The target is a DUF3630 family protein from Leptospira, possibly a single domain of it.

Target sequence: MLNKYMEVIISSKSDLVTFNLVAKLLLQNFEIEFISKTNGLDQSYYDFIFQKNKYTLHREHFIGISLLYEIENEDIVQLVKKIKNNILE

Starting nanobody, numbered sequentially along the chain: QVQLVEYGGGSVQAGGYLRLSCVASGSLSIFISVGWYRQAPGKERELVASIRSSGRTGYADSVKGRFTISRDNAKNTVYLQMNSLKPEDTAVYYCAAYRPGPGYTIYWGQGTQVTVSS

The two are predicted to dock like this:
Amino acid sequence: MLNKYMEVIISSKSDLVTFNLVAKLLLQNFEIEFISKTNGLDQSYYDFIFQKNKYTLHREHFIGISLLYEIENEDIVQLVKKIKNNILE
Amino acid sequence: QVQLVEYGGGSVQAGGYLRLSCVASGSLSIFISVGWYRQAPGKERELVASIRSSGRTGYADSVKGRFTISRDNAKNTVYLQMNSLKPEDTAVYYCAAYRPGPGYTIYWGQGTQVTVSS
């Protein structure tokens, strides 16, 4: 559970197809599993742990898709780079 | 348990303005976003505007340029400034605050009526 968080923007698209593509890319390219998955009408929250840090892949209608995290770390760069390189192609 | 209360609803003529307030009983810092929804008679509740804890905002196309969402963390309040109101904006307006975590939690206000007459 994130009690406070920082945000990195992944995409301005907020549709579920794009969100699920991003989720799939994370599963395919990193050793993670989603420990919680919640989908609502306007928001989605997929929680995972990577290299001992907790993250949330978040979708909010009209805003976009973001990666949420509590602790600044170097792993955020590789997560974001992999996702963005693949959703822009 | 956080409670949200909406204020500022009322009746106005088309072209008028209103400012809605959503006051939280606790700190807004626990929420990733706070949004304004509306529900007109016979229609489904729809998202109108949202503001992230980062300050980023998003708007439905039907209100872009007319409505502005903002937040005041010191007062635990989120505002919706509604300008150039149209009869189509008539609805009950609800605020919702989203707390992330396992199975994320949504807190809803009880709603405030906005009526725009031509």

All structures here are computed, so every effect on binding is a prediction rather than a measurement.

Q: The first round gives the binder tyrosine in place of Gly58 (CDR2), arginine in place of Pro100 and valine in place of Gly101 (both CDR3). The proline rests on target Tyr5, while the glycines only graze the target. What happens?

A: The variant comes out far behind in the prediction. It has no reliable pose, so contacts cannot explain why, though replacing glycine and proline may reshape the loops.

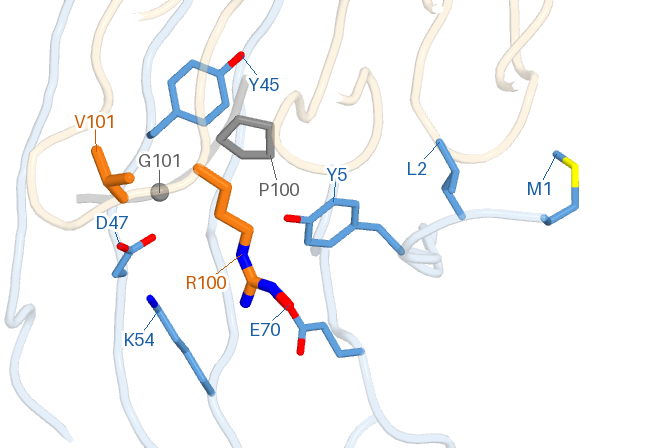
Arginine for Pro100 and valine for Gly101 near target Met1 and Tyr5, with old side chains gray, new ones orange and target residues blue. Only one of the repeated predictions is pictured each time, with dashes for its possible hydrogen bonds; only those that persist from model to model count as bonds in the text.

Q: What about tyrosine in place of Phe31, phenylalanine in place of Ser33 and glutamine in place of Ser54? In CDR1, Phe31 has no lasting contact and Ser33 hydrogen-bonds to target Gln43 and Glu60. In CDR2, Ser54 bonds to target Glu7.

A: These mutations are predicted to diminish binding sharply, and the placement becomes uncertain. Losing both serine hydroxyls is a plausible cause.

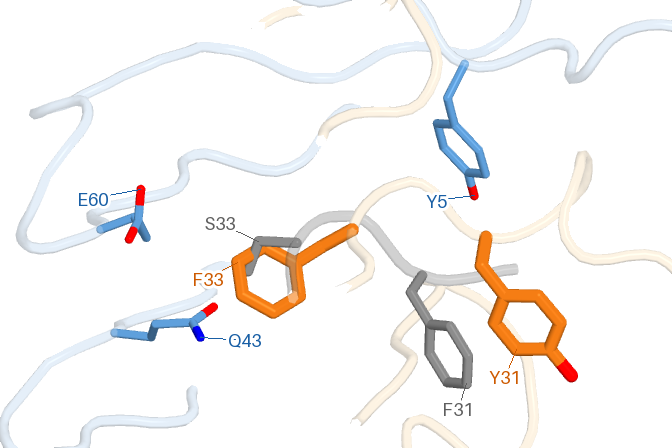
Phenylalanine for Ser33 and tyrosine for Phe31, with target Tyr5, Gln43 and Glu60.

Q: Arg56 in CDR2 lies against target Ile9, Gly58 skims target Phe62 and Ile63, and Pro100 meets target Tyr5. How do tryptophan in place of Arg56, lysine in place of Gly58 and tyrosine in place of Pro100 fare?

A: They underperform badly in silico. No dependable complex emerges, so the added bulk is only a suspect.

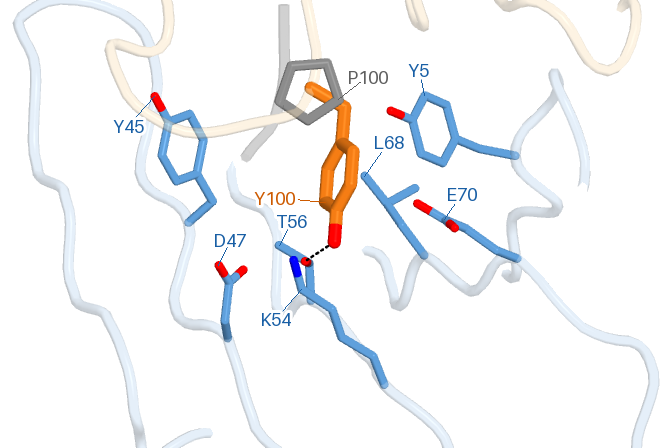
Tyrosine for Pro100, with target Tyr5, Tyr45 and Asp47.

Q: Phe31, Tyr59 (CDR2) and Gly103 (CDR3) touch the target lightly at most. What follows from proline in place of Phe31, histidine in place of Tyr59 and aspartate in place of Gly103?

A: The set is computed to be strongly unfavorable, with no settled binding mode. The old contacts do not explain this; these residues may support loop shape.

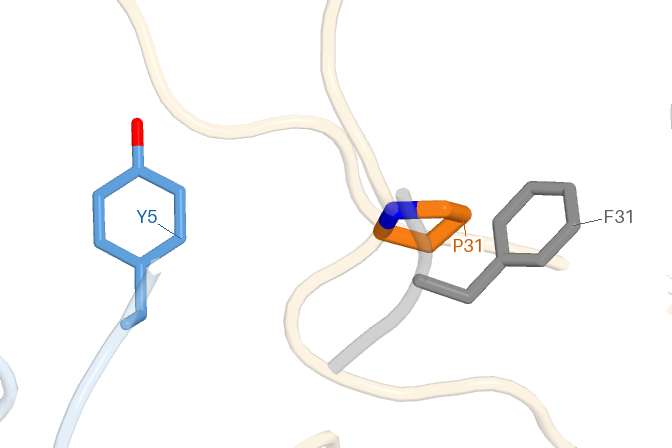
Proline for Phe31, with target Tyr5.

Q: Ser33 bonds to target Gln43 and Glu60, and Arg56 leans on target Ile9. What do glycine in place of Ser33 and lysine in place of Arg56 do?

A: The binder is predicted to bind much more weakly and cannot be placed with confidence. Lysine keeps the charge, which casts suspicion on the missing hydroxyl, but neither mutation is tested alone.

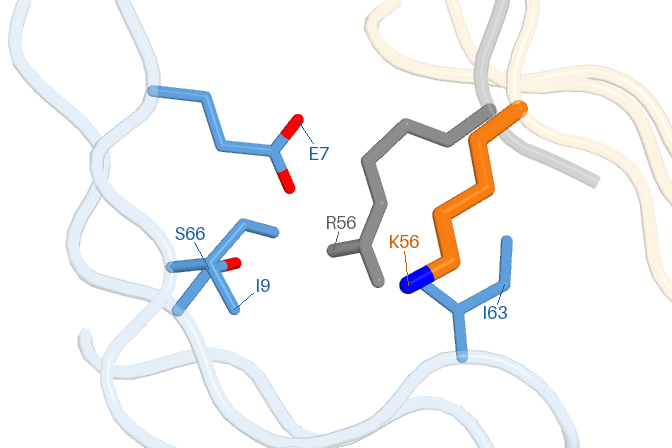
Lysine for Arg56, with target Glu7, Ile9 and Ile63.

Q: This round has asparagine in place of Ser50 (CDR2), phenylalanine in place of Tyr59 and tryptophan in place of Tyr104 (CDR3). The old residues respectively bond to target Glu60, brush Phe62 and pack against Tyr45. What is the effect?

A: The variant outperforms the start in silico, and all three mutations enter the current lead. Asn50 keeps the bond to target Glu60, adds one to the His61 backbone and contacts Ile63. Trp104 spreads over target Tyr45, Thr56, His58 and Leu68, while Phe59 stays peripheral. The longer amide and broader ring probably cover these strands more fully.

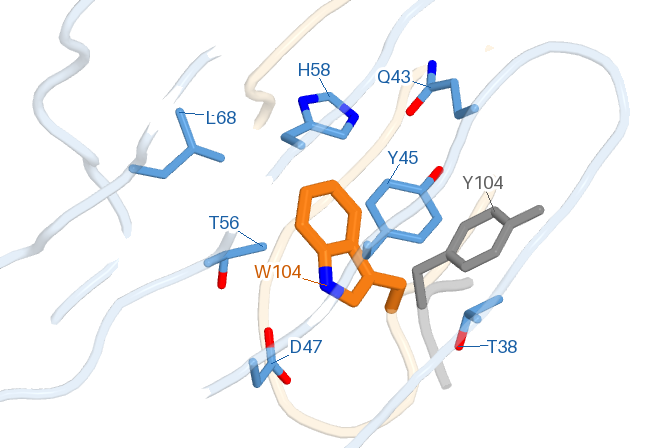
Tryptophan for Tyr104, with target Tyr45, Thr56, His58 and Leu68.

Q: In CDR3, Tyr98 packs against target Gln43 and Arg99 grazes Met1, while Ser33 bonds to target Gln43 and Glu60. How do glutamine in place of Ser33, phenylalanine in place of Tyr98 and isoleucine in place of Arg99 compare?

A: They come out behind the current lead in the prediction. Phe98 keeps its packing and Ile99 makes no stable contact. Gln33 merely rests against target Glu60, which also loses its salt bridge to binder Arg52. The longer side chain may disturb this polar cluster.

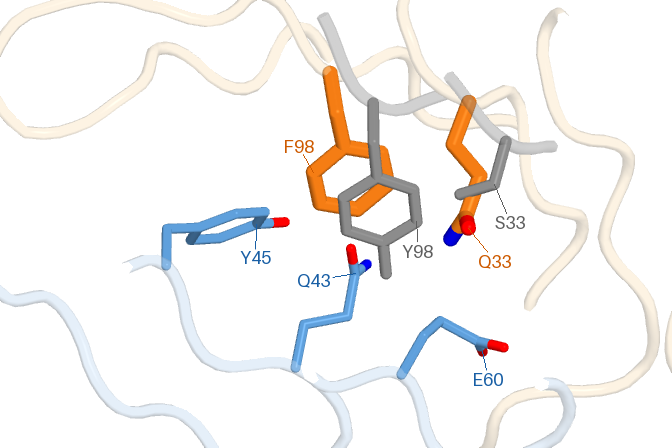
Glutamine for Ser33 and phenylalanine for Tyr98, with target Gln43 and Glu60.

Q: Ile32 in CDR1 sits against target His58 and Leu68, and Pro100 against target Tyr5. What comes of valine in place of Ile32 and asparagine in place of Pro100?

A: The pair is predicted to diminish binding. Val32 keeps target Leu68 and gains packing and a backbone bond with Tyr5, but Asn100 makes only glancing contacts. Both Val32 and Trp104 are off target His58, so looser packing may be the cost.

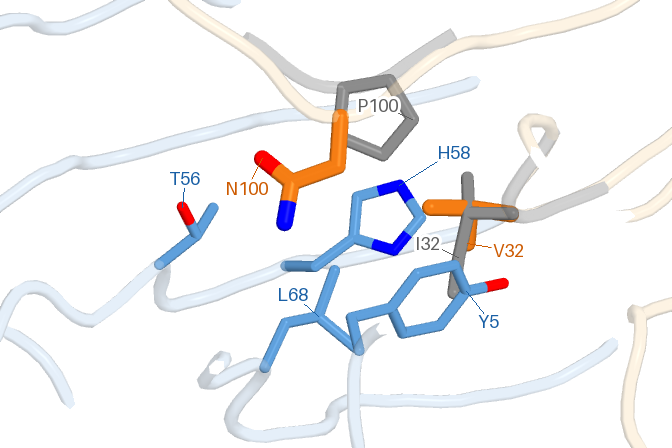
Valine for Ile32 and asparagine for Pro100, with target Tyr5, His58 and Leu68.

Q: What about threonine in place of Ser29, a CDR1 residue skimming target Asn3 and Lys4, with tyrosine in place of Ser33, the partner of target Gln43 and Glu60?

A: This is computed to be highly unfavorable. Thr29 meets target Leu2, and Tyr33 bonds to target Asp42 and Gln43. However, the binder shifts, pulling Asn50 off target His61 and Ile63, and Arg56 off Ile9. The ring probably needs more room than the site offers.

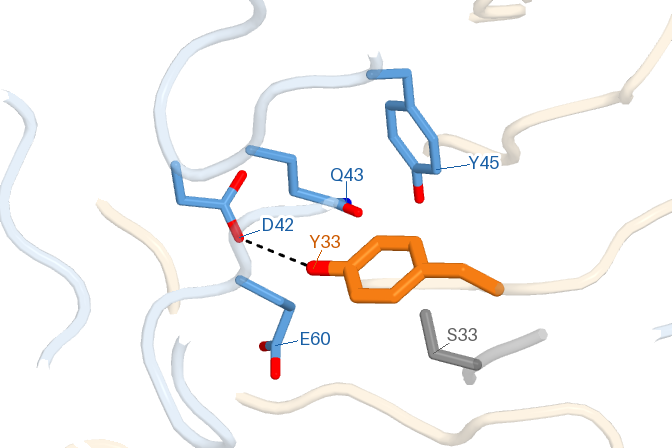
Tyrosine for Ser33, with target Asp42, Gln43 and Glu60.

Q: Ile30 in CDR1 brushes target Asn3, Gly58 lies near target Phe62 and Ile63, and Tyr98 packs on target Gln43. How do phenylalanine in place of Ile30, leucine in place of Gly58 and glutamine in place of Tyr98 fare?

A: They underperform severely in silico, giving no trustworthy pose. Every variant replacing Gly58 has done so, hinting at limited space, although other mutations always came along.

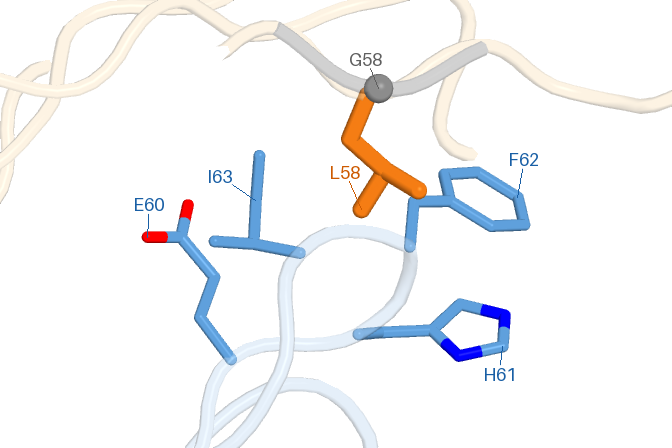
Leucine for Gly58, overlaid on the earlier pose, with target Phe62 and Ile63.

Q: Ile30 grazes target Asn3, Ser54 bonds to target Glu7, and Tyr98 rests on target Gln43. What happens with tyrosine in place of Ile30, arginine in place of Ser54 and serine in place of Tyr98?

A: Predicted binding is essentially unchanged, and the current lead stays. Tyr30 packs against target Leu2, Arg54 bonds to the Glu7 backbone and Ser98 bonds to Gln43. These positions seem adaptable, unless gains and losses cancel.

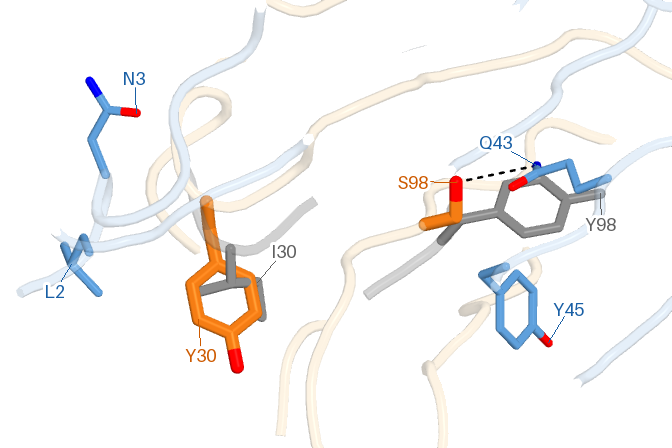
Serine for Tyr98 and tyrosine for Ile30, with target Leu2 and Gln43.

Q: Arg52 in CDR2 forms salt bridges with target Glu7 and Glu60, bonds to His58 and packs on Ile63. What does histidine in place of Arg52 do, alongside asparagine in place of the peripheral Ser29 and leucine in place of Tyr98, which contacts target Gln43?

A: The variant is predicted to bind far more weakly. Its pose is unresolved, leaving the cause open, though a rigid polar ring may fit poorly at 52.

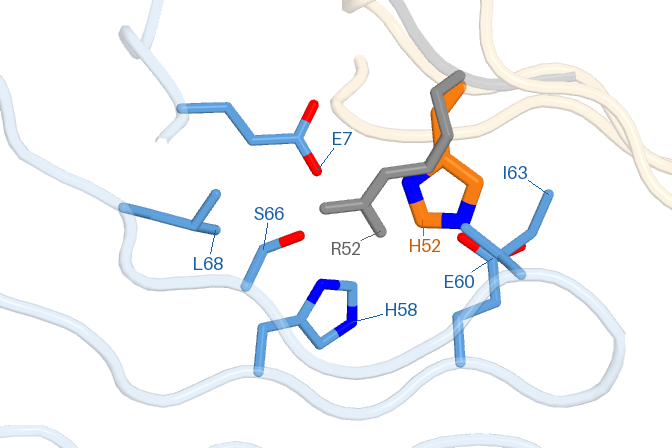
Histidine for Arg52, overlaid on the earlier pose, with target Glu7, His58 and Glu60.

Q: Ile32 and Trp104 share target His58 and Leu68, and Arg52 bridges target Glu7 and Glu60. What about leucine in place of Ile32, asparagine in place of Arg52 and glycine in place of Trp104?

A: The design falls far behind in the prediction. In a shifted pose, Leu32 packs on target Tyr5, Tyr45, Thr56 and Leu68, Asn52 bonds to Glu7, and the Gly104 backbone bonds to Ser36 and Thr38. Binder Ser33 and Tyr37 lose their bonds to target Glu60 and Asp42. Removing two large side chains probably unseats the binder.

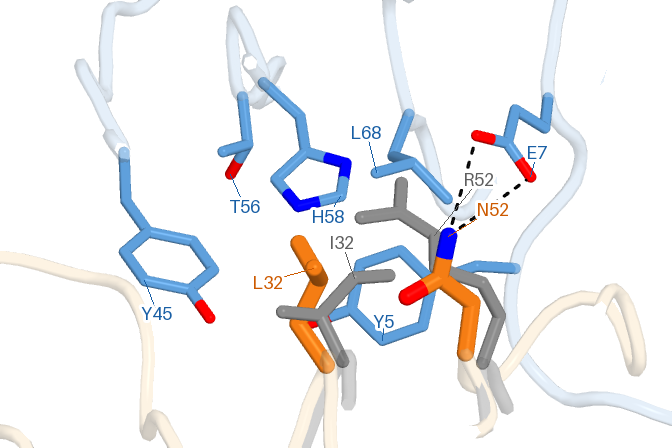
Asparagine for Arg52 and leucine for Ile32, with the old binder overlaid on the new pose near target Glu7, His58 and Leu68.

Q: This round brings leucine in place of Arg52, leucine in place of Ser53 and glycine in place of Pro102. Arg52 pairs with target Glu7 and Glu60, its neighbor Ser53 has no lasting contact, and Pro102 in CDR3 skims target Lys54. What results?

A: The trio is predicted to boost binding and joins the current lead. Leu52 packs on target His58, Glu60 and Ile63, while Leu53 and Gly102 hold no contact. Binder Ile32 gains target Tyr5 and framework Tyr37 bonds to target Gln43, though Trp104 leaves His58. A snug nonpolar fit may be worth more than the salt bridges, but no mutation is isolated.

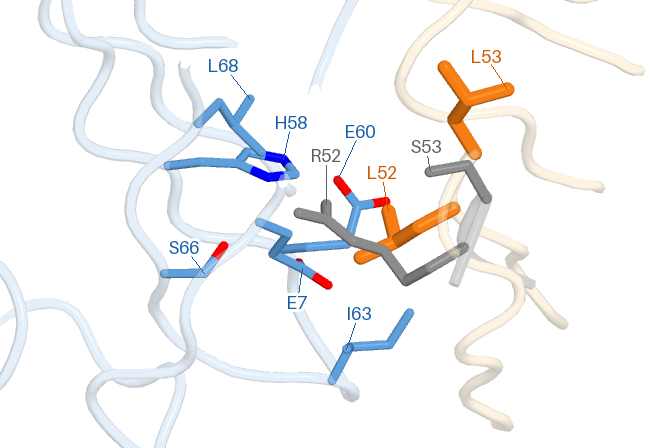
Leucines for Arg52 and Ser53, with target His58, Glu60 and Ile63.

Q: Asn50 bonds to target Glu60 and His61, while Ser27 (CDR1) and Thr57 (CDR2) brush target Met1 and Ile63 respectively. How do phenylalanine in place of Ser27, glutamate in place of Asn50 and tryptophan in place of Thr57 compare?

A: They are computed to be very unfavorable, with no credible pose. Repulsion between the new glutamate and target Glu60 is a likely contributor.

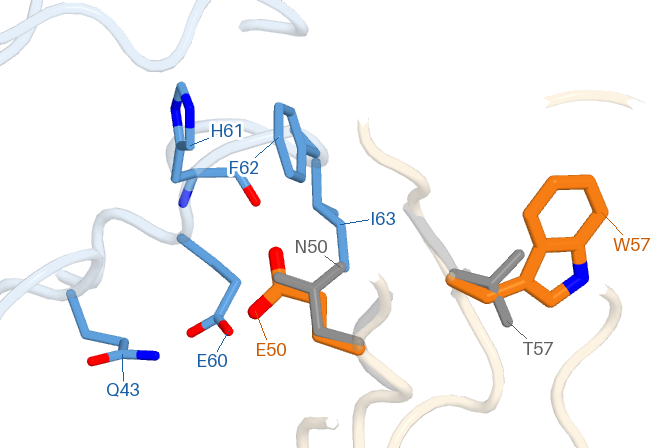
Glutamate for Asn50 and tryptophan for Thr57, overlaid on the earlier pose, with target Glu60, His61 and Ile63.

Q: Ile32 contacts target Tyr5 and Leu68, Ser33 bonds to target Glu60, and Leu52 covers target His58, Glu60 and Ile63. What follows from arginine in place of Ile32, tryptophan in place of Ser33 and isoleucine in place of Leu52?

A: The variant underperforms in silico. It docks differently, with Arg32 forming salt bridges to target Glu7 and Glu60, Trp33 lying on Gly40 and Tyr45, and Ile52 on Gln43 and Glu60. The new contacts apparently do not repay the loss of the original fit.

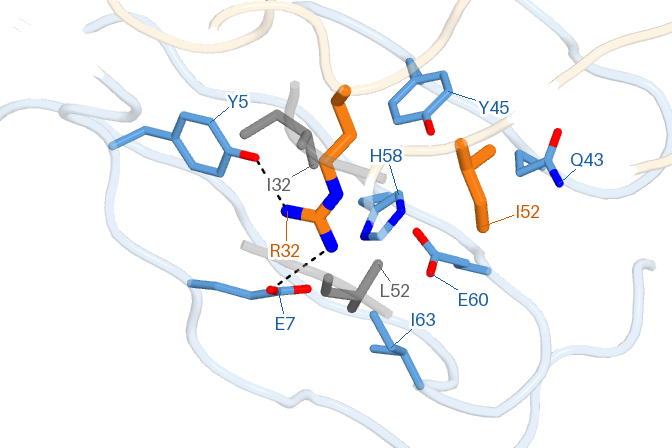
Arginine for Ile32 and isoleucine for Leu52, with target Glu7, Gln43 and Glu60.

Q: Ser29 grazes target Met1 and Leu2, and Pro100 rests on target Tyr5. What do aspartate in place of Ser29 and asparagine in place of Pro100 do?

A: This design is predicted to bind more tightly and becomes the current lead. Asn100 hydrogen-bonds to target Tyr5, and binder Ile32 gains target Tyr45. Asp29 lightly touches target Lys4, perhaps with some charge attraction. Asn100 lacked this bond in the earlier variant with Val32, so its value probably depends on its surroundings.

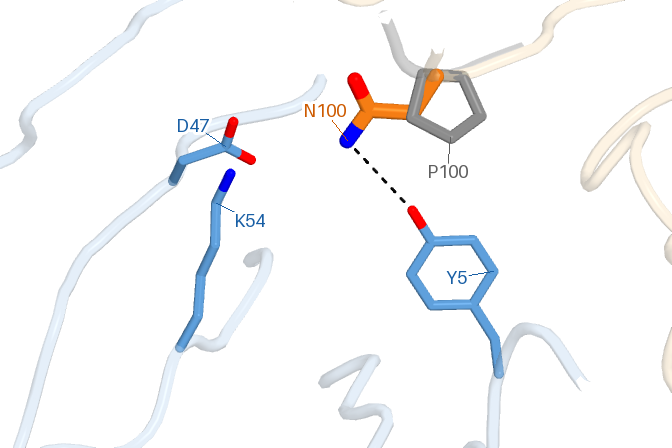
Asparagine for Pro100, with target Tyr5, Asp47 and Lys54.

Q: Ile30 now has no stable contact, Ile32 packs on target Tyr5, Tyr45 and Leu68, and Ser33 bonds to target Glu60. What about proline in place of Ile30, threonine in place of Ile32 and glycine in place of Ser33?

A: They are predicted to diminish binding greatly. Thr32 keeps only target Tyr45, while Pro30 and Gly33 hardly engage. The binder slides, and Asn50 loses target His61 and Ile63. The trimmed CDR1 probably cannot hold its position.

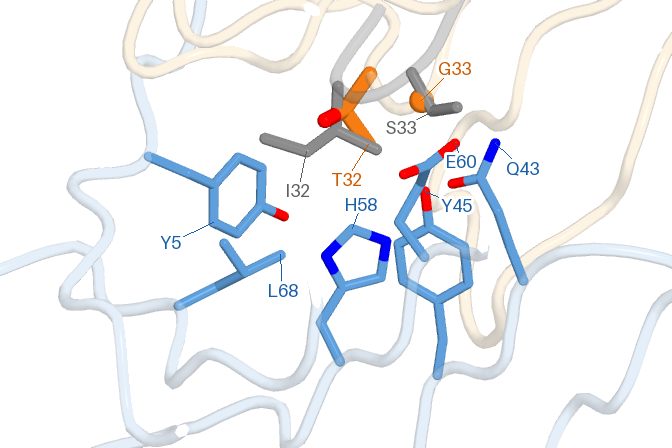
Threonine for Ile32 and glycine for Ser33, with target Tyr45, Glu60 and Leu68.

Q: Asn50 bonds to target Glu60 and His61, Phe59 skims target Phe62, and Trp104 now covers target Tyr5, Thr38, Tyr45 and Thr56 and bonds to Asp47. How do glutamate in place of Asn50, leucine in place of Phe59 and histidine in place of Trp104 fare?

A: They come out far behind in the prediction, without a convincing complex. An acid facing target Glu60 and a smaller ring at 104 could both be responsible.

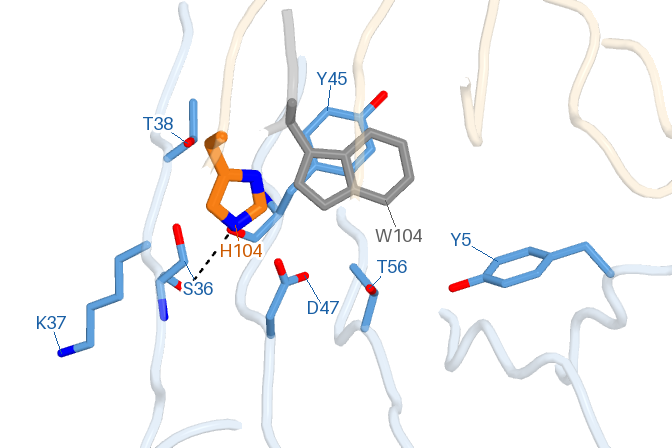
Histidine for Trp104, with target Thr38, Tyr45, Asp47 and Thr56.

The best design overall carries Asp29, Asn50, Leu52, Leu53, Phe59, Asn100, Gly102 and Trp104. It far outperforms the start in silico, and its interface is modeled with confidence.

Final sequence: QVQLVEYGGGSVQAGGYLRLSCVASGSLDIFISVGWYRQAPGKERELVANILLSGRTGFADSVKGRFTISRDNAKNTVYLQMNSLKPEDTAVYYCAAYRNGGGWTIYWGQGTQVTVSS

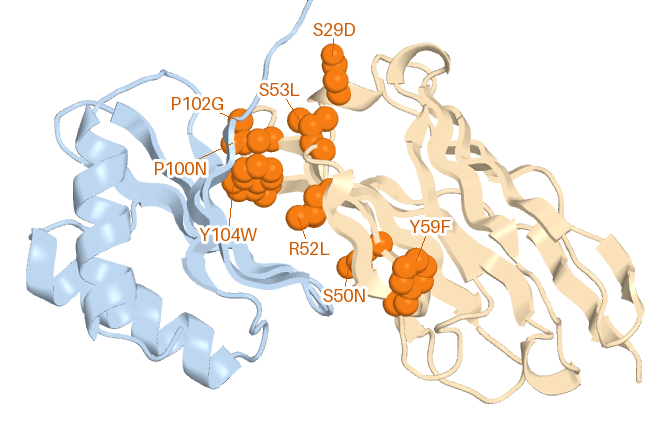
The whole final complex, with the target pale blue, the binder pale orange and side chains that differ from the start as orange spheres.

The predictions favor a binder that covers the target's strands with nonpolar side chains: Ile32 on target Tyr5, Tyr45 and Leu68, Leu52 on His58, Glu60 and Ile63, and the broad ring of Trp104 on Tyr45 and its neighbors. They favor small, neutral hydrogen-bonding residues facing target Glu60, namely Ser33 and Asn50, with Asn100 bonding to target Tyr5. Binder Ser54 and Arg56 serve target Glu7, Tyr98 lies on target Gln43, and framework Tyr37, Leu47 and Ala60 hold the target loops at Asp42, His61 and Phe62.

They disfavor replacing Ser33 or Gly58, putting an acid at 50, and shrinking the side chain at 32 or 104. Because mutations always came in groups, these preferences remain inferences.